# Mutating a minibinder against the bacterial ribonuclease P protein component

Target, ribonuclease P protein component: MPTTVSSKDCSYQKHQRLVSKADFSRIFENNQRSVDPLFTVLGKNNDLGYARLGMAISMKIAGNAVRRNRLKRAVRESFRHAGDTLPAIDFVVMAKAGATLADRGKLRHSLDRHWQKVSEKCAA

Starting minibinder: QEMRREIERIARGQDFDLAELLAEIYRSGGEYDLEDADPEAKEFIREFFEIVYEVYRRREAAR

Modelled complex:
């Protein structure tokens, strides 16, 4: 049995990515949400035993590919760090114009708060 | 098409708070692109925002 490290336990893994039309349709049909000037985050319970993430980031809002990738990384890092604490919820993060003006610390604080708020609403 | 009819059913079922929120997002950026999503999902989301925005505007005009 191989004992080599193939990936870190806290990495954002492929199976945690929302991909299909059916997944997004299900979430947008009915969800819990949390909103601030930086992001809107939607969530819906799943039956998988782990959290999943989808991201919707407009190029027009971001301004260019570099800035869009910066936002994507901030979202992935926040999700990855929270991963072990997140319930089995599908999250969709939508970036708003305010996110392009925010520094890394503000982005992280906003996202961490959204995971908490959405998780609380899905539990109720 | 089949996808459009599905989106219209979902959009008619959206609560007004979500429609208002999506309308704000649509006005500011227009086209959203889903990261990692397959082409069918990307098409779905683009049409979804457009239709939800239309439903929102129609309901606002009727107030």
């Amino acid at each position: 049995m191989p004992t080599t490290v193939s990936s870190k336990d806290c990495s954002y893994q492929k199976h945690q990515r929302l991909v299909s039309k059916a997944d997004f349709s299900r979430i947008f049909e009915n969800n819990q949400r949390s909103v601030d000037p930086l992001f809107t985050v939607l969530g819906k319970n799943n039956d998988l035993g782990y959290a999943r993430l989808g991201m919707a980031i407009s190029m027009k809002i971001a301004g260019n590919a570099v800035r869009r990738n910066r936002l994507k990384r901030a979202v992935r890092e926040s999700f990855r760090h929270a991963g072990d604490t997140l319930p089995a919820i599908d999250f969709v993060v939508m970036a708003k114009a305010g996110a392009t003006l925010a520094d890394r610390g503000k982005l992280r604080h906003s996202l961490d708060r959204h995971w908490q708020k959405v998780s609380e609403k899905c539990a109720a | 098409q089949e996808m459009r009819r599905e989106i219209e059913r979902i959009a008619r079922g959206q609560d007004f708070d979500l429609a208002e929120l999506l309308a704000e997002i649509y006005r500011s950026g227009g086209e959203y692109d889903l990261e990692d999503a397959d082409p069918e999902a990307k098409e779905f989301i683009r049409e979804f925002f457009e239709i939800v925005y239309e439903v929102y505007r129609r309901r606002e005009a009727a107030r």

All structures and changes in binding described here were computed, not observed experimentally.

## The central loop and its flanking helices

The first design, S28→W in the binder's second helix, left predicted binding about the same. Serine had only grazed target I61, and tryptophan rested against it, but binder Y32 lost its hydrogen bond to the backbone of target A95. The starting sequence remained the incumbent, the best design so far and the parent of the next.

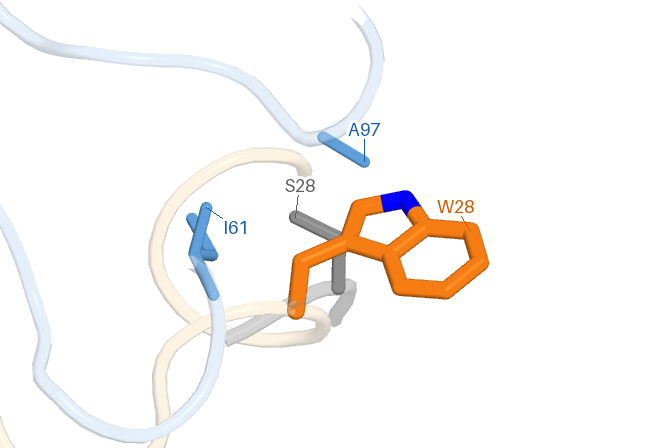
S28→W near target I61 and A97, with the old side chain gray, the new one orange and target residues blue. These views use one predicted model apiece and draw its polar contacts as dashes; only those that persist from model to model count as bonds in the text.

E35→K + D38→V + A41→I was predicted to weaken binding greatly and was discarded. Binder E35 had formed salt bridges with target K72 and R76, D38 had made a backbone hydrogen bond with target V19, and A41 had nestled against target S20, K21 and F24. The variant could not be placed reliably on the target. Charge repulsion at position 35 and crowding at 41 were plausible causes, but neither was isolated.

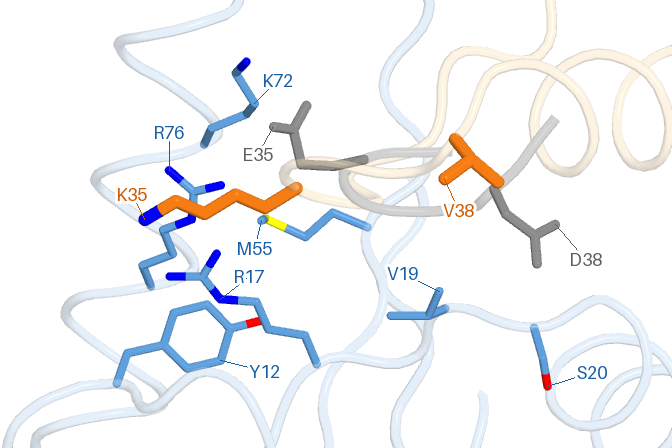
E35→K + D38→V laid onto the earlier design's pose, near target V19, K72 and R76.

With A37→Q, the model found binding about as likely as before, so alanine stayed. It had touched target F24, whereas glutamine found no lasting partner. Other contacts nearby were lost too, perhaps offset by binder I10 settling against target S25 and F28.

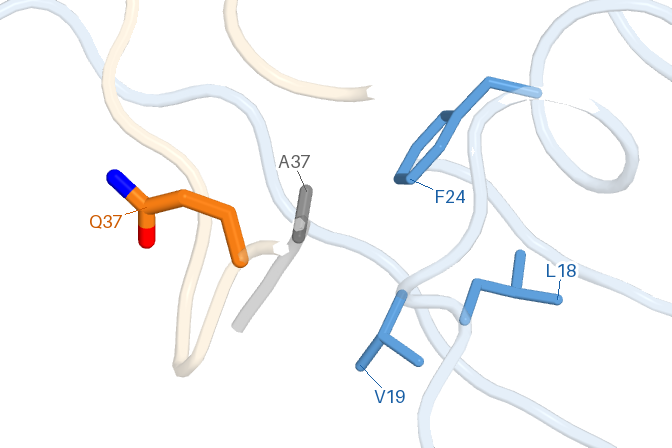
A37→Q beside target L18, V19 and F24.

Y32→L made little difference to predicted binding and was not kept. Tyrosine had covered target A56, I57, S58 and I61 and bonded to the backbone of target A95. Leucine retained only A56, suggesting that the ring's wider reach was dispensable.

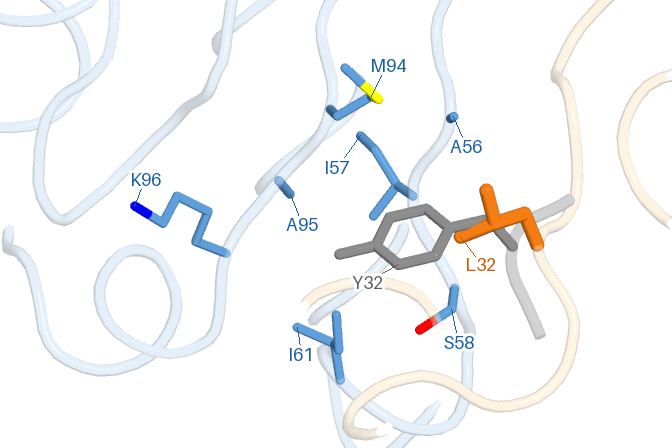
Y32→L among target A56, I57, S58, I61 and A95.

E35→D + F48→L also came out level in the model, and the incumbent stood. The shorter aspartate formed salt bridges with target R68 and K72 instead of K72 and R76, and the backbone bond to target M55 disappeared. Leucine lay against target F28, as phenylalanine had. Preserving charge at one site and hydrophobicity at the other apparently sufficed.

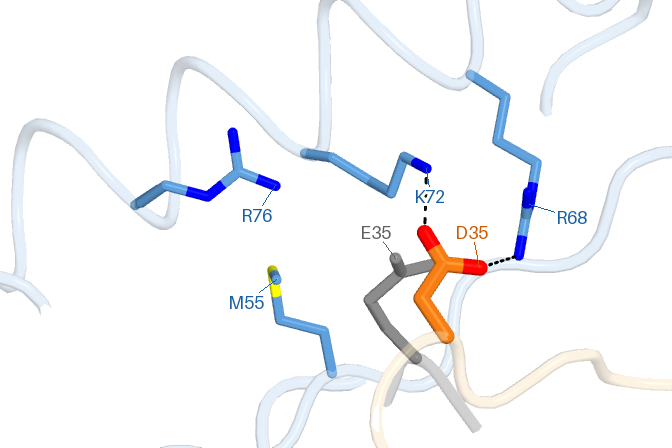
E35→D with target M55, R68, K72 and R76.

Predicted binding hardly moved with D36→W, which was set aside. Tryptophan gave up the salt bridge to target R17 but still lay along that residue and reached target L53. Added nonpolar contact may have balanced the lost charge pair.

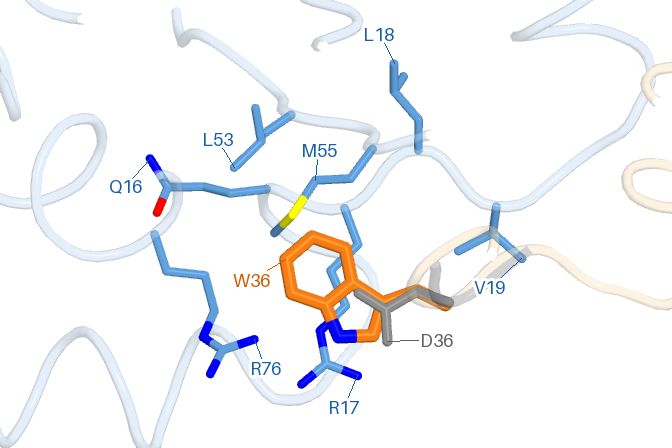
D36→W near target R17, L53 and M55.

E6→W + L18→D + E35→Q was less likely to bind, by the model, and was dropped. Binder W6 gained contact with target F28 and E29, while D18 replaced leucine's packing against target R33 with a salt bridge, and binder D15 lost its own bridge to that arginine. Neutral Q35 hydrogen-bonded to target K72 but could not form salt bridges. This fitted a preference for an acid at position 35, although the other mutations may have contributed.

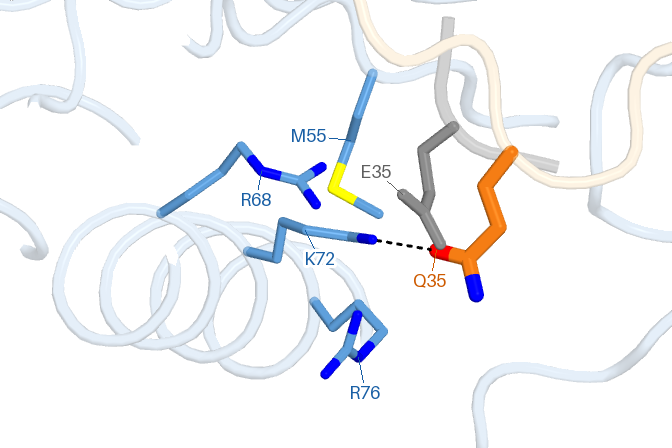
E35→Q facing target M55, R68, K72 and R76.

## The helical faces

E6→Q, in the binder's first helix, had no appreciable effect on predicted binding and was not retained. Glutamate had lacked a steady partner, and glutamine hydrogen-bonded to target S25. Such bonds often yield little because they replace bonds to water.

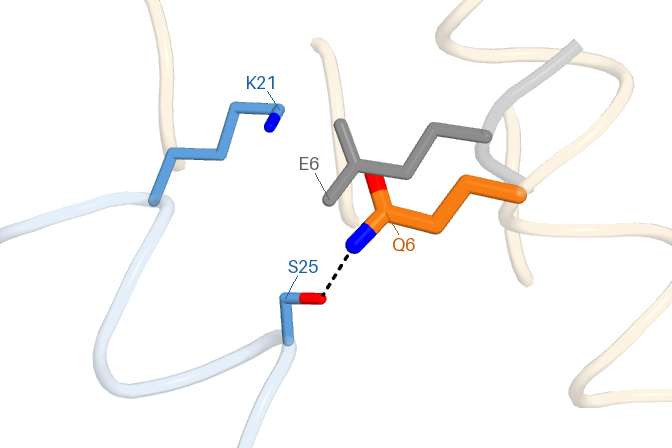
E6→Q beside target K21 and S25.

In the second helix, E24→V left modelled binding essentially unchanged, and the incumbent held. Glutamate had only brushed target K96 and valine made no persistent contact, so little seemed to be at stake.

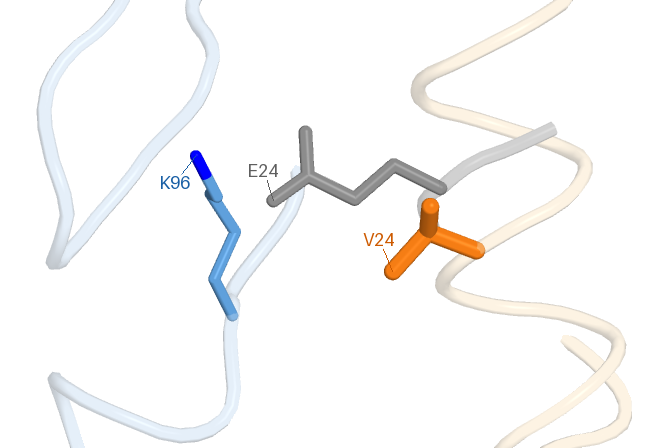
E24→V near target K96.

L21→D + E35→D was predicted to strengthen binding and became the incumbent. Leucine had simply rested on target T40, whereas binder D21 hydrogen-bonded to it, touched target V35 and formed a salt bridge with target K96. Binder D35 kept the bridges to target K72 and R76. The polar contacts at position 21 were a likely source of the gain, since E35→D had earlier appeared in a neutral pair, but neither mutation was tested alone.

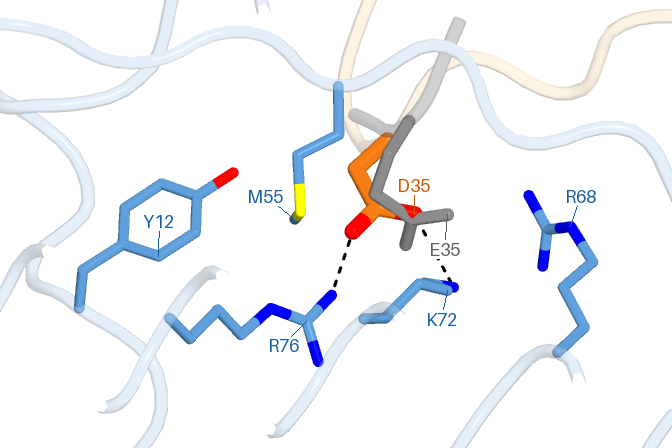
E35→D among target M55, R68, K72 and R76.

S28→L made binding more likely, by the model, and was carried forward. Serine had skimmed target K60 and I61, and leucine added only a glancing contact with target A97, while binder A37 regained target F24. These small changes did not readily explain the gain, or why tryptophan had brought none in the starting design.

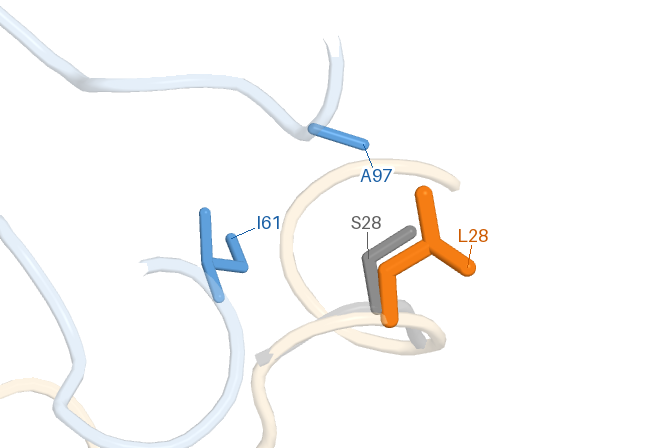
S28→L beside target I61 and A97.

For D17→Y + L28→Q + I45→W, the prediction was weaker binding, and the incumbent stayed. Binder Y17, like the aspartate, scarcely reached target R33, and Q28 met target I61 and bonded to the backbone of target A97. Binder W45 kept isoleucine's contacts with target F24 and F28 and extended to A56, V92 and M94. The added contacts did not account for the loss, which might have reflected crowding by tryptophan or removal of the useful leucine.

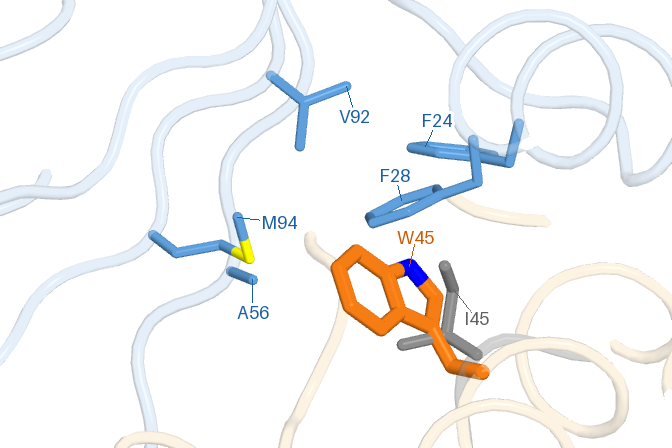
I45→W among target F24, F28, A56, V92 and M94.

F44→W + F48→W, in the third helix, was predicted to weaken binding and was rejected. Binder W44 lost target F24 and reached F28 and E29 instead, while W48 stayed against target F28. In the first helix, binder M3 and E6 lost their hold on target K21, suggesting that the larger rings disturbed neighbouring parts of the interface.

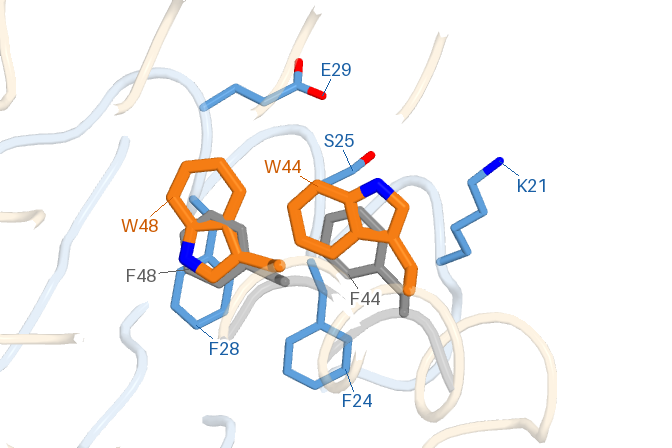
F44→W + F48→W with target K21, F24, S25, F28 and E29.

## The second helix and the loops at either end

By the model, D17→E + Y32→I + D38→E was more likely to bind, and it became the incumbent. The longer binder E17 formed a salt bridge with target R33, which aspartate had hardly reached. Binder I32 kept target A56 but lost S58, while E38 preserved the backbone bond to target V19 and added contact with target S20. The acids' extra reach may have helped, though the credit belonged to the set.

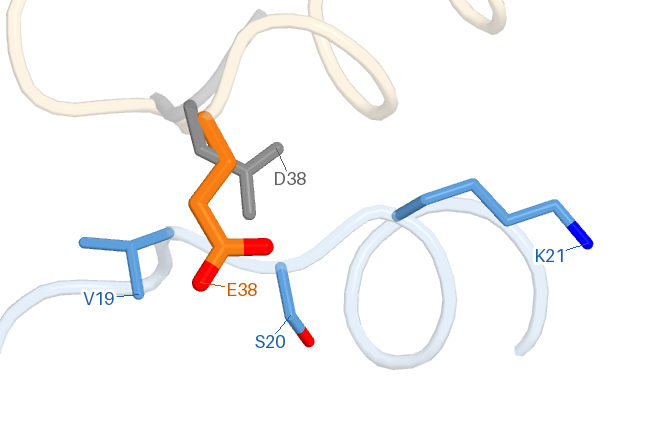
D38→E beside target V19, S20 and K21.

E38→D + R58→E produced no clear change in predicted binding and was not adopted. Restoring aspartate removed the contact with target S20 but kept the backbone bond to target V19, and binder position 58 had no stable partner before or after. This suggested that E38 had contributed little to the preceding gain.

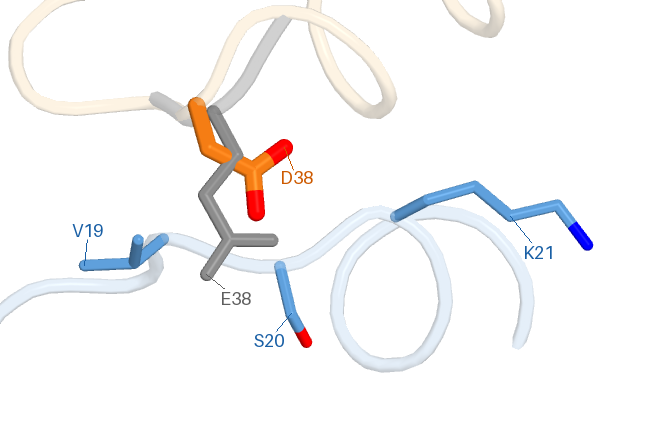
E38→D beside target V19, S20 and K21.

Q14→M strengthened predicted binding and gave a new incumbent. Glutamine had hydrogen-bonded to the backbone of target F28, whereas methionine only grazed that residue, so the local contacts offered no explanation. The benefit may have been indirect: binder L22 gained target F28 as binder I10 lost it, binder E6 bonded to target S25, and binder I32 reached target S58.

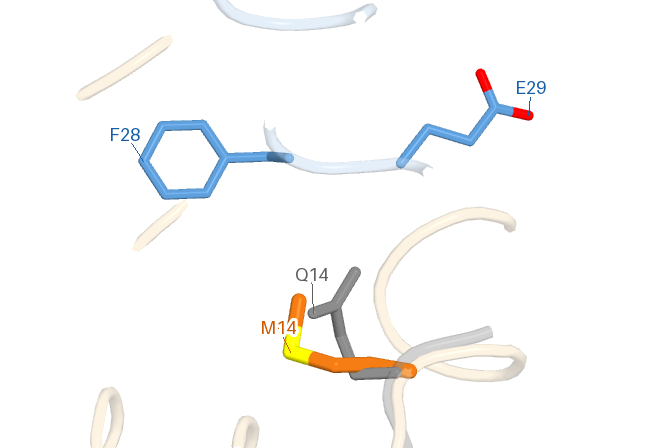
Q14→M near target F28 and E29.

The model made D15→Q + E17→Y + D33→W less likely to bind, and it was discarded. Binder positions 15 and 17 both lost their salt bridges to target R33. Binder W33 traded a backbone bond with target R68 for one with target I57 and added contact with target M59. Removing the acids around R33 was a plausible cause, although the tryptophan's effect could not be separated.

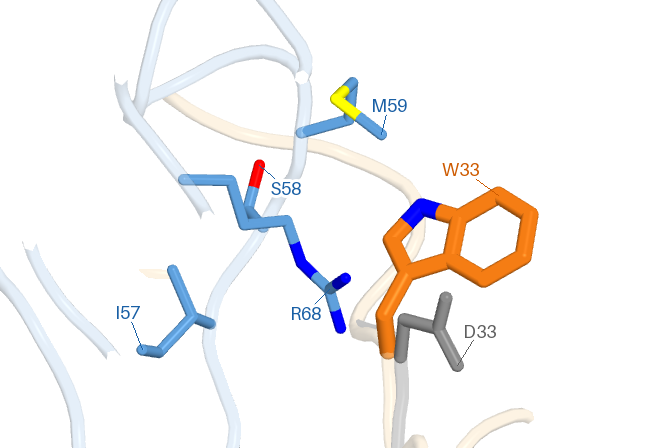
D33→W among target I57, S58, M59 and R68.

D21→Q + I25→V + F48→L roughly matched the incumbent in predicted binding and did not replace it. Binder Q21 kept the hydrogen bond to target T40 and exchanged the salt bridge to target K96 for a hydrogen bond, while binder E24 took up a bridge to that lysine, perhaps compensating. The smaller V25 lost isoleucine's close fit against target M94 and K96, and L48 still met target F28.

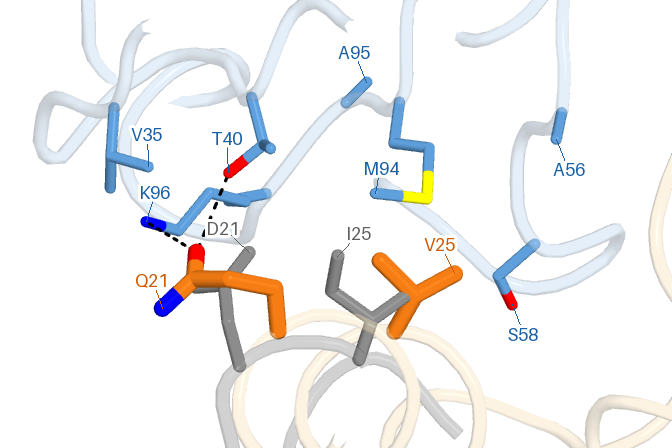
D21→Q + I25→V near target V35, T40, M94 and K96.

## The interface as a whole

The best design carried Q14→M + D17→E + L21→D + S28→L + Y32→I + E35→D + D38→E and was predicted to bind far more strongly than the starting sequence, with a confidently modelled interface.

Final minibinder: QEMRREIERIARGMDFELAEDLAEIYRLGGEIDLDDAEPEAKEFIREFFEIVYEVYRRREAAR

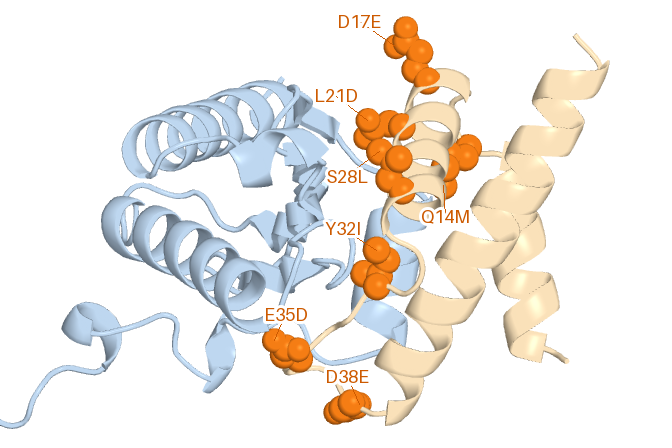
The final complex, with the target pale blue, the binder pale orange and side chains that differ from the start as orange spheres.

The predictions favored a hydrophobic centre ringed by acids. Binder L22, I25, L34, A41, F44, I45, F48 and F49 together covered target F24, F28, A56 and M94. Around them, acids at binder positions 15 and 17 paired with target R33, D35 with target R68 and K72, and D36 with target R17, although that last charge was replaceable. Binder position 21 appeared to suit a polar side chain able to bond with target T40 and K96, and either acid at 38 preserved the backbone bond to target V19. Methionine at binder position 14 and leucine at 28 each improved predicted binding despite little direct contact, while positions 32 and 48 tolerated aliphatic side chains in place of rings.

The predictions disfavored designs that removed the negative charge at binder position 35, stripped the acids facing target R33, or enlarged the third helix's side chains at 41, 44, 45 and 48. Each warning came from combined mutations, but together they pointed toward keeping acids opposite the target's basic residues and avoiding extra bulk against its hydrophobic patch.